How does a binder grip a surface on which exposed prolines and isoleucines lie among glutamates? It has to cover the hydrocarbon without stranding charged groups away from water. That was the problem posed by this site on a putative zinc ribbon domain-containing protein from Flavobacteriaceae.

The target sequence was: MKPVICQSCGLPFTIEISGTNRDGSKNMDYCINCFKNGEFVDHSLSLHELEIKLLEMAEIHNEISLEEAQQIIRILPDLKRWKMSSI

The starting binder, a nanobody, was: EVQLVESGGGLVQPGGSLRLSCAASGFAFKLQAMSWVRQAPGKGLEWVATILPSGDGTDYVDSVKGRFTISRDNAKKSLYLQMNSLRAEDTAVYYCAKLVLDPDYNPLWYRGQGTLVTVSS

In silico complex, binder last:
Amino acid sequence: MKPVICQSCGLPFTIEISGTNRDGSKNMDYCINCFKNGEFVDHSLSLHELEIKLLEMAEIHNEISLEEAQQIIRILPDLKRWKMSSI
Amino acid sequence: EVQLVESGGGLVQPGGSLRLSCAASGFAFKLQAMSWVRQAPGKGLEWVATILPSGDGTDYVDSVKGRFTISRDNAKKSLYLQMNSLRAEDTAVYYCAKLVLDPDYNPLWYRGQGTLVTVSS
Repeated sequence: MKPVICQSCGLPFTIEISGTNRDGSKNMDYCINCFKNGEFVDHSLSLHELEIKLLEMAEIHNEISLEEAQQIIRILPDLKRWKMSSI
Repeated sequence: EVQLVESGGGLVQPGGSLRLSCAASGFAFKLQAMSWVRQAPGKGLEWVATILPSGDGTDYVDSVKGRFTISRDNAKKSLYLQMNSLRAEDTAVYYCAKLVLDPDYNPLWYRGQGTLVTVSS
């Protein structure tokens, strides 16, 4: 399976850990942690809060490298979830 | 530094069984979805199975469903693949894998050196 980038959190995923639409089908834009049953898991999440979470994943939880977190933070505004929030 | 070390491969007859192990270090193993991928001689990399961080979610490529079982032990930072009813087409180098981002923001499989499984009569 070819890995892709979650259009909400910026982390890589494959179809096996994708989000789900309301009808239960796979959503290939978003990962399982971000999108369930046709809705964002945390629909009130802000970019700033997500940036803090990514830095915590790197610096506190050792889940990703600091370099990975910084790369994701730079591209967050270009992801589908976040670029569609402008008027 | 992330390290993934696979073991348990070998030569087995069709219908036989093997159990692969993967020792992980250098990252928060319990927070990561983990996968097995394989590469048959002269072929590309094929996804085999994935397990969620808690172990409560698994998925498999159709060709191994009902024969292979992925599992993990978060306390031991270990990933496993139980392979039953092995077939000649399962012959491959098997890799323990996790998803990472390269310096150019490309998602890819980080994998160890692999363990060879040969299924031959």

All structures and outcomes here came from a computational model and remain unverified predictions. Numbering runs sequentially along each chain, without an antibody scheme. Each binder mutant was made from, and compared with, the best design so far, the incumbent.

The first mutant was Y105->K + W109->V, in CDR3. Y105 lay against target I5, I72 and I75 and hydrogen-bonded to the G10 backbone, while W109 touched target T14. The calculation strongly disfavored the pair and found no reliable binding mode. Losing two aromatic rings, or bringing a charge near isoleucines, may have been responsible.

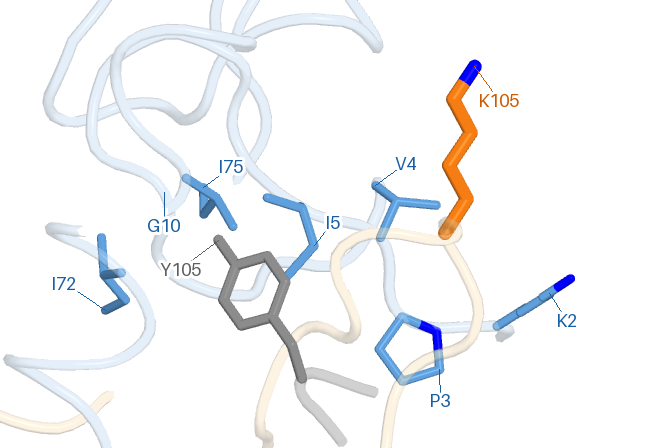
Y105->K is overlaid on the earlier pose, old side chain gray and new orange, with target residues including I5, I72 and I75 in blue. Only one of the repeated predictions is pictured each time, with dashes for its possible hydrogen bonds; the description keeps to bonds found in a majority of the models.

L99->M + L101->I changed two CDR3 leucines. L99 contacted target P3, P12, F13 and T14; L101 contacted target P12, E68 and I72, with a backbone hydrogen bond to E68. This mutant underperformed in silico, and its placement was uncertain. Both replacements were hydrophobic, suggesting that shape mattered.

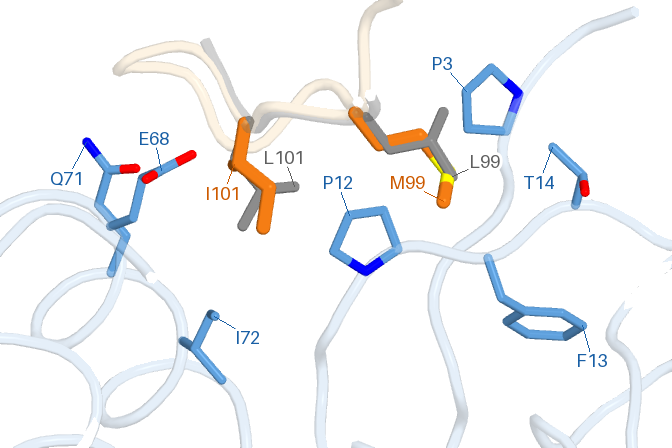
L99->M + L101->I is shown with target P3, P12, F13, E68 and I72.

In CDR1, L31->R + Q32->N replaced a leucine resting on target E63 and a glutamine hydrogen-bonded to that residue's backbone. The modelled interaction got stronger, and this became the incumbent. N32 kept the backbone bond, while R31 formed a salt bridge with target E63 and a hydrogen bond to H61. Polar complementarity probably helped, though neither mutation was tested alone.

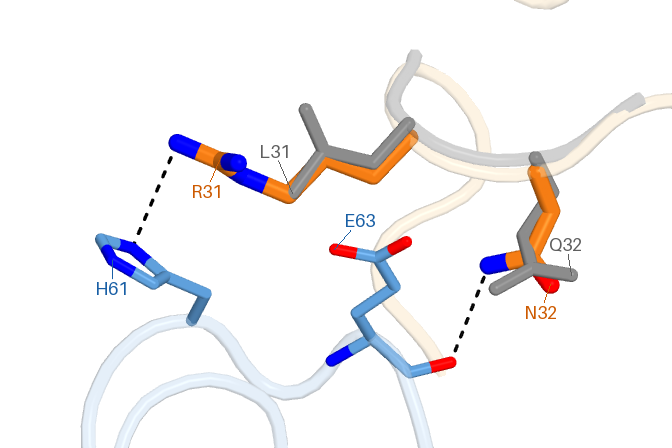
L31->R + Q32->N is shown with target H61 and E63.

Next came V100->N + L101->I + Y105->M + W109->Q. V100 grazed target P12 and E68, L101 and Y105 shared target I72, and W109 now met target P3 and T14. The set was predicted to be highly deleterious, with no dependable pose. Too much of CDR3's nonpolar surface may have changed at once.

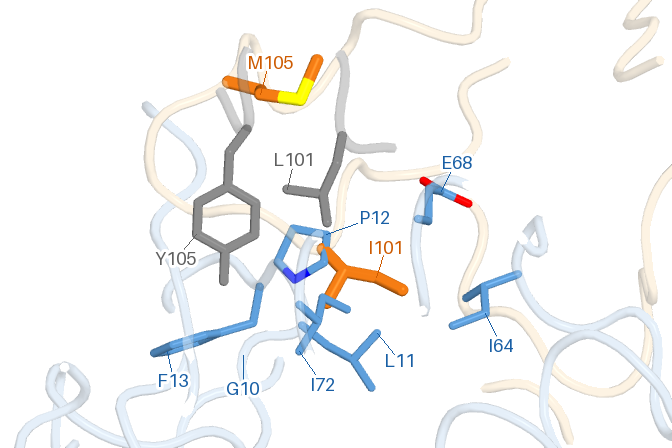
L101->I + Y105->M is overlaid on the earlier pose near target P12, E68 and I72.

R31->H + L99->W altered the arginine paired with target E63 and the leucine beside target P12. The modelled interaction got much weaker, and no convincing complex emerged. Mostly neutral histidine would be a poor salt-bridge partner, and tryptophan may have been too bulky.

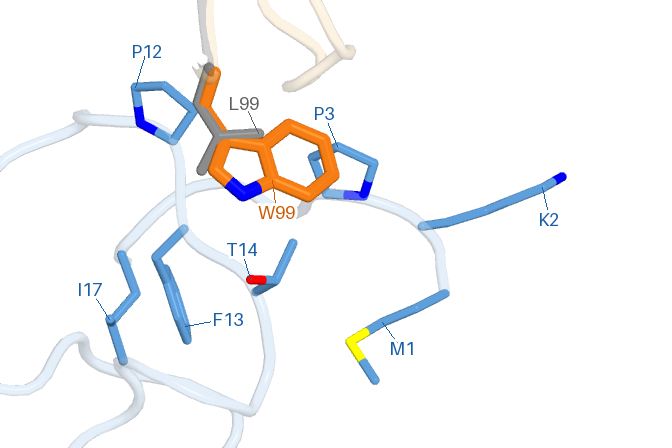
L99->W is overlaid on the earlier pose near target P3, P12, F13 and T14.

R31->I + A33->S + L101->I + Y105->H spanned two loops. On the target, R31 engaged H61 and E63, L101 covered P12, and Y105 reached I75; binder A33 had no stable partner. The mutant underperformed badly in silico. Without a trustworthy pose, the cause could not be located.

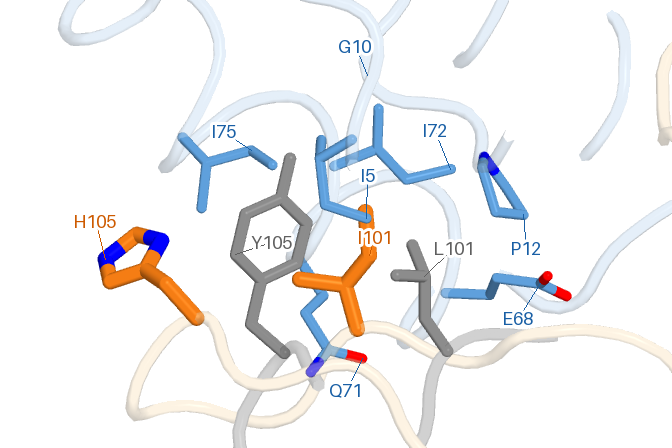
L101->I + Y105->H is shown with target I5, P12, I72 and I75.

Y105->G alone removed the ring lying on target I5, I72 and I75. It was predicted to be neutral, and the incumbent stayed. Glycine only brushed target I5 and Q71, and binder D102 lost its backbone hydrogen bond to Q71. Apparently the tyrosine contributed less than its contacts suggested, or glycine's flexibility compensated.

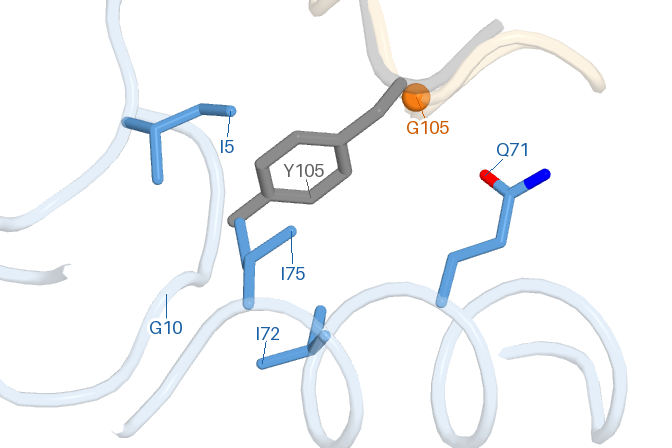
Y105->G is shown with target I5, G10, Q71, I72 and I75.

R31->P + L101->K replaced the partner of target H61 and E63 and the leucine on target P12 and I72. The pair was heavily disfavored by the calculation, leaving the binding mode unresolved. Proline could have distorted CDR1, and lysine would bring charge to a largely nonpolar patch.

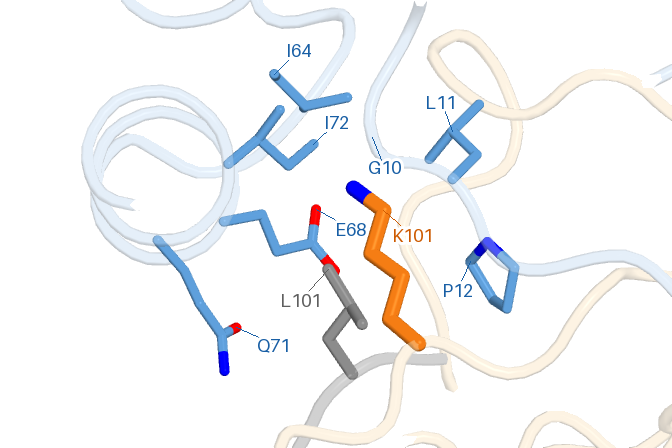
L101->K is shown with target P12, E68 and I72.

L99->V + L101->M revisited the two leucines that shared target P12. The modelled interaction became far weaker. V99 kept target P3 and P12 but lost F13 and T14, while M101 traded target I72 for I5. Binder W47 also lost target M1, and binder D102 its bond to Q71, suggesting a poorer fit overall.

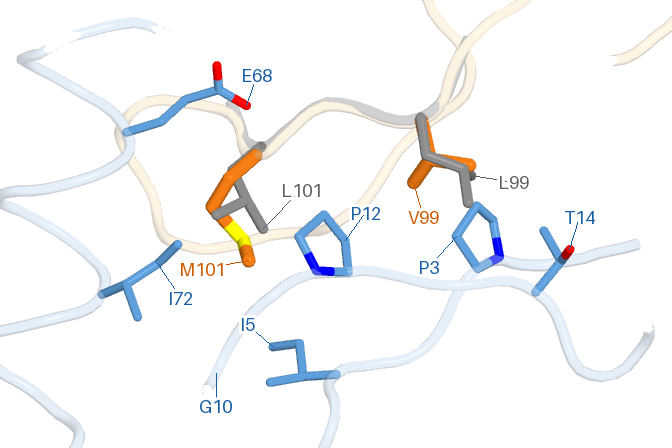
L99->V + L101->M is shown with target P3, I5, P12, T14 and I72.

A28->T + R31->Y changed an alanine bonded backbone to backbone with target N62, and the arginine on target H61 and E63. The prediction was strongly deleterious. T28 added hydrogen bonds to the target backbone, but Y31 kept only packing, and binder W109 lost target P3. The new bonds perhaps could not repay the loss of arginine's polar contacts.

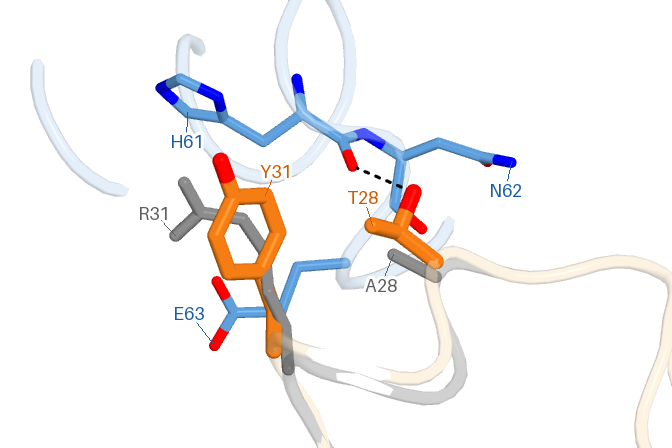
A28->T + R31->Y is shown with target H61, N62 and E63.

In G26->R + L101->I + D102->S + Y105->F, the glycine had skimmed target N62, while the other three had hydrogen-bonded to target E68, Q71 and G10, respectively. The calculation was indifferent, so the incumbent remained. I101 kept its backbone bond and contacted target I5, P12 and I72, and R26 stayed peripheral. The Q71 and G10 bonds disappeared, suggesting that they were dispensable.

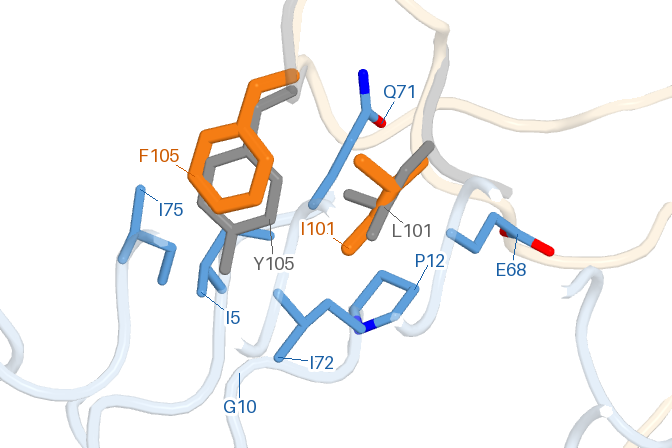
L101->I + Y105->F is shown with target I5, P12, Q71, I72 and I75.

T50->K lengthened a CDR2 residue in marginal contact with target E16 and I17. It underperformed severely in silico and gave no credible pose. Despite the nearby glutamate, there may have been no room for lysine.

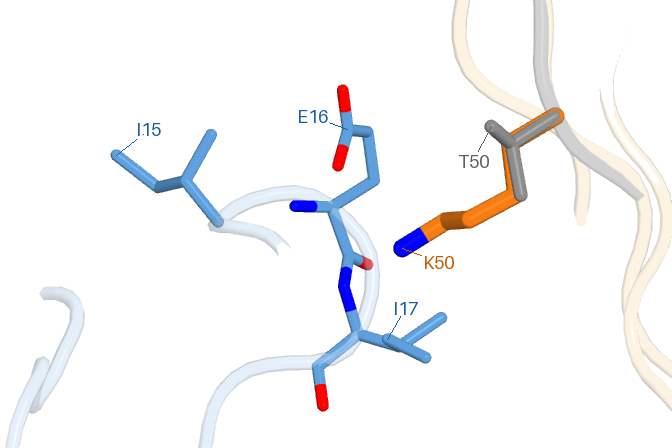
T50->K is overlaid on the earlier pose near target I15, E16 and I17.

A33->V enlarged a CDR1 residue that lacked a persistent target contact. The mutation was predicted to be beneficial and joined R31 and N32 in the incumbent. Valine reached target I17, its extra methyl groups probably filling a small hydrophobic gap.

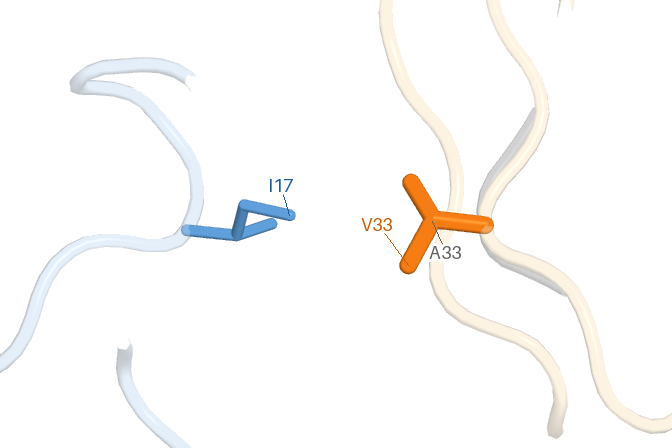
A33->V is shown with target I17.

L99->A + P107->A trimmed the leucine on target P3, P12, F13 and T14 and the proline on target P3, V4 and I5. The calculation disfavored it. A99 lost target F13 and T14, A107 lost target I5, and binder L101 left P12, although binder T50 gained a hydrogen bond to E16. Reduced packing was the likely cost.

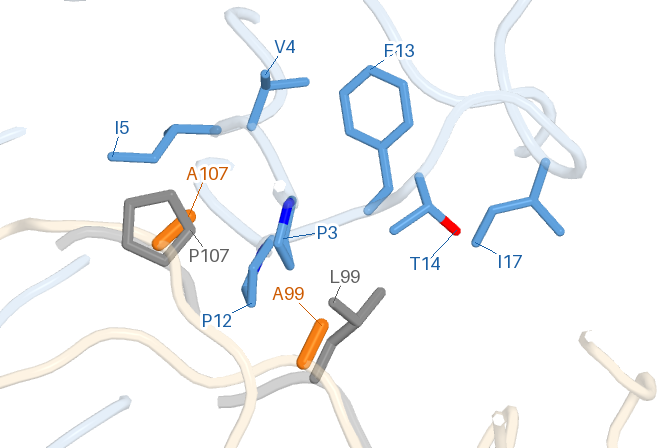
L99->A + P107->A is shown with target P3, V4, I5, P12, F13 and T14.

K30->S changed a CDR1 lysine with no regular partner on the target. The modelled interaction was essentially unchanged, and the mutation was not kept. Serine found no partner either, consistent with a position outside the interface.

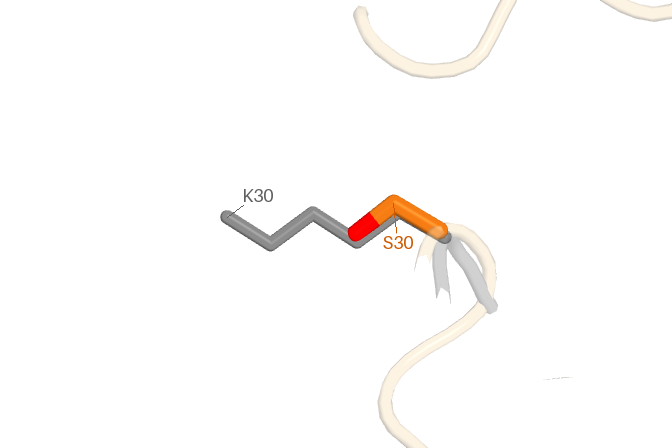
K30->S is shown with no target residue near enough to draw.

S54->G + L101->V + Y105->G + P107->A shrank four side chains. S54 had no lasting contact; the others all touched target I5, with L101 also on P12 and I72, Y105 on Q71, I72 and I75, and P107 on P3 and V4. This mutant outperformed the incumbent in silico and replaced it. V101 retained its contacts and added packing on target E68, A107 added target P12, G105 made only glancing contact, and binder L99 lost T14. A slimmer CDR3 may have settled more snugly, but no single mutation could be credited.

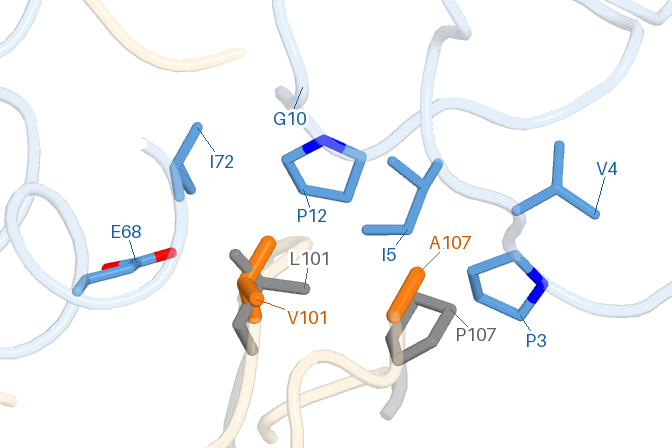
L101->V + P107->A is shown with target P3, V4, I5, P12, E68 and I72.

That mutant was the best overall, and the calculation strongly favored it over the start. It carried L31->R + Q32->N + A33->V + S54->G + L101->V + Y105->G + P107->A, and its interface was predicted with confidence.

Its sequence was: EVQLVESGGGLVQPGGSLRLSCAASGFAFKRNVMSWVRQAPGKGLEWVATILPGGDGTDYVDSVKGRFTISRDNAKKSLYLQMNSLRAEDTAVYYCAKLVVDPDGNALWYRGQGTLVTVSS

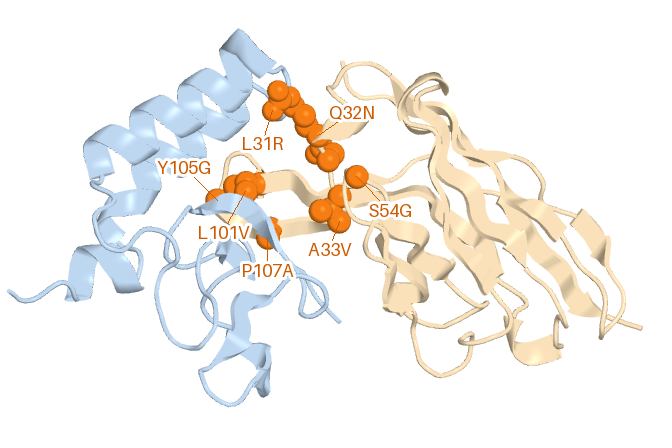
The final complex is shown with the target pale blue, the binder pale orange and the mutated side chains as orange spheres.

The predictions favored closely fitted nonpolar side chains over the target's P3, I5, P12 and I72. On the binder, that meant leucine at 99, a branched aliphatic residue at 101, and proline or alanine at 107, depending on its neighbors. Valine at 33, against target I17, was the only gain isolated to one mutation. Binder W47 and W109 supplied further packing, whereas position 105 needed no ring.

At the target's polar H61, N62 and E63, the preferred binder combined arginine at 31 with hydrogen bonds from A28 and N32 to the target backbone. R31 kept its H61 bond and E63 packing in the final model, though not the salt bridge. The predictions argued against lysine at binder position 50 and, on the evidence of combined mutations only, against lysine at 101 or 105 and against replacing R31, L99 or W109.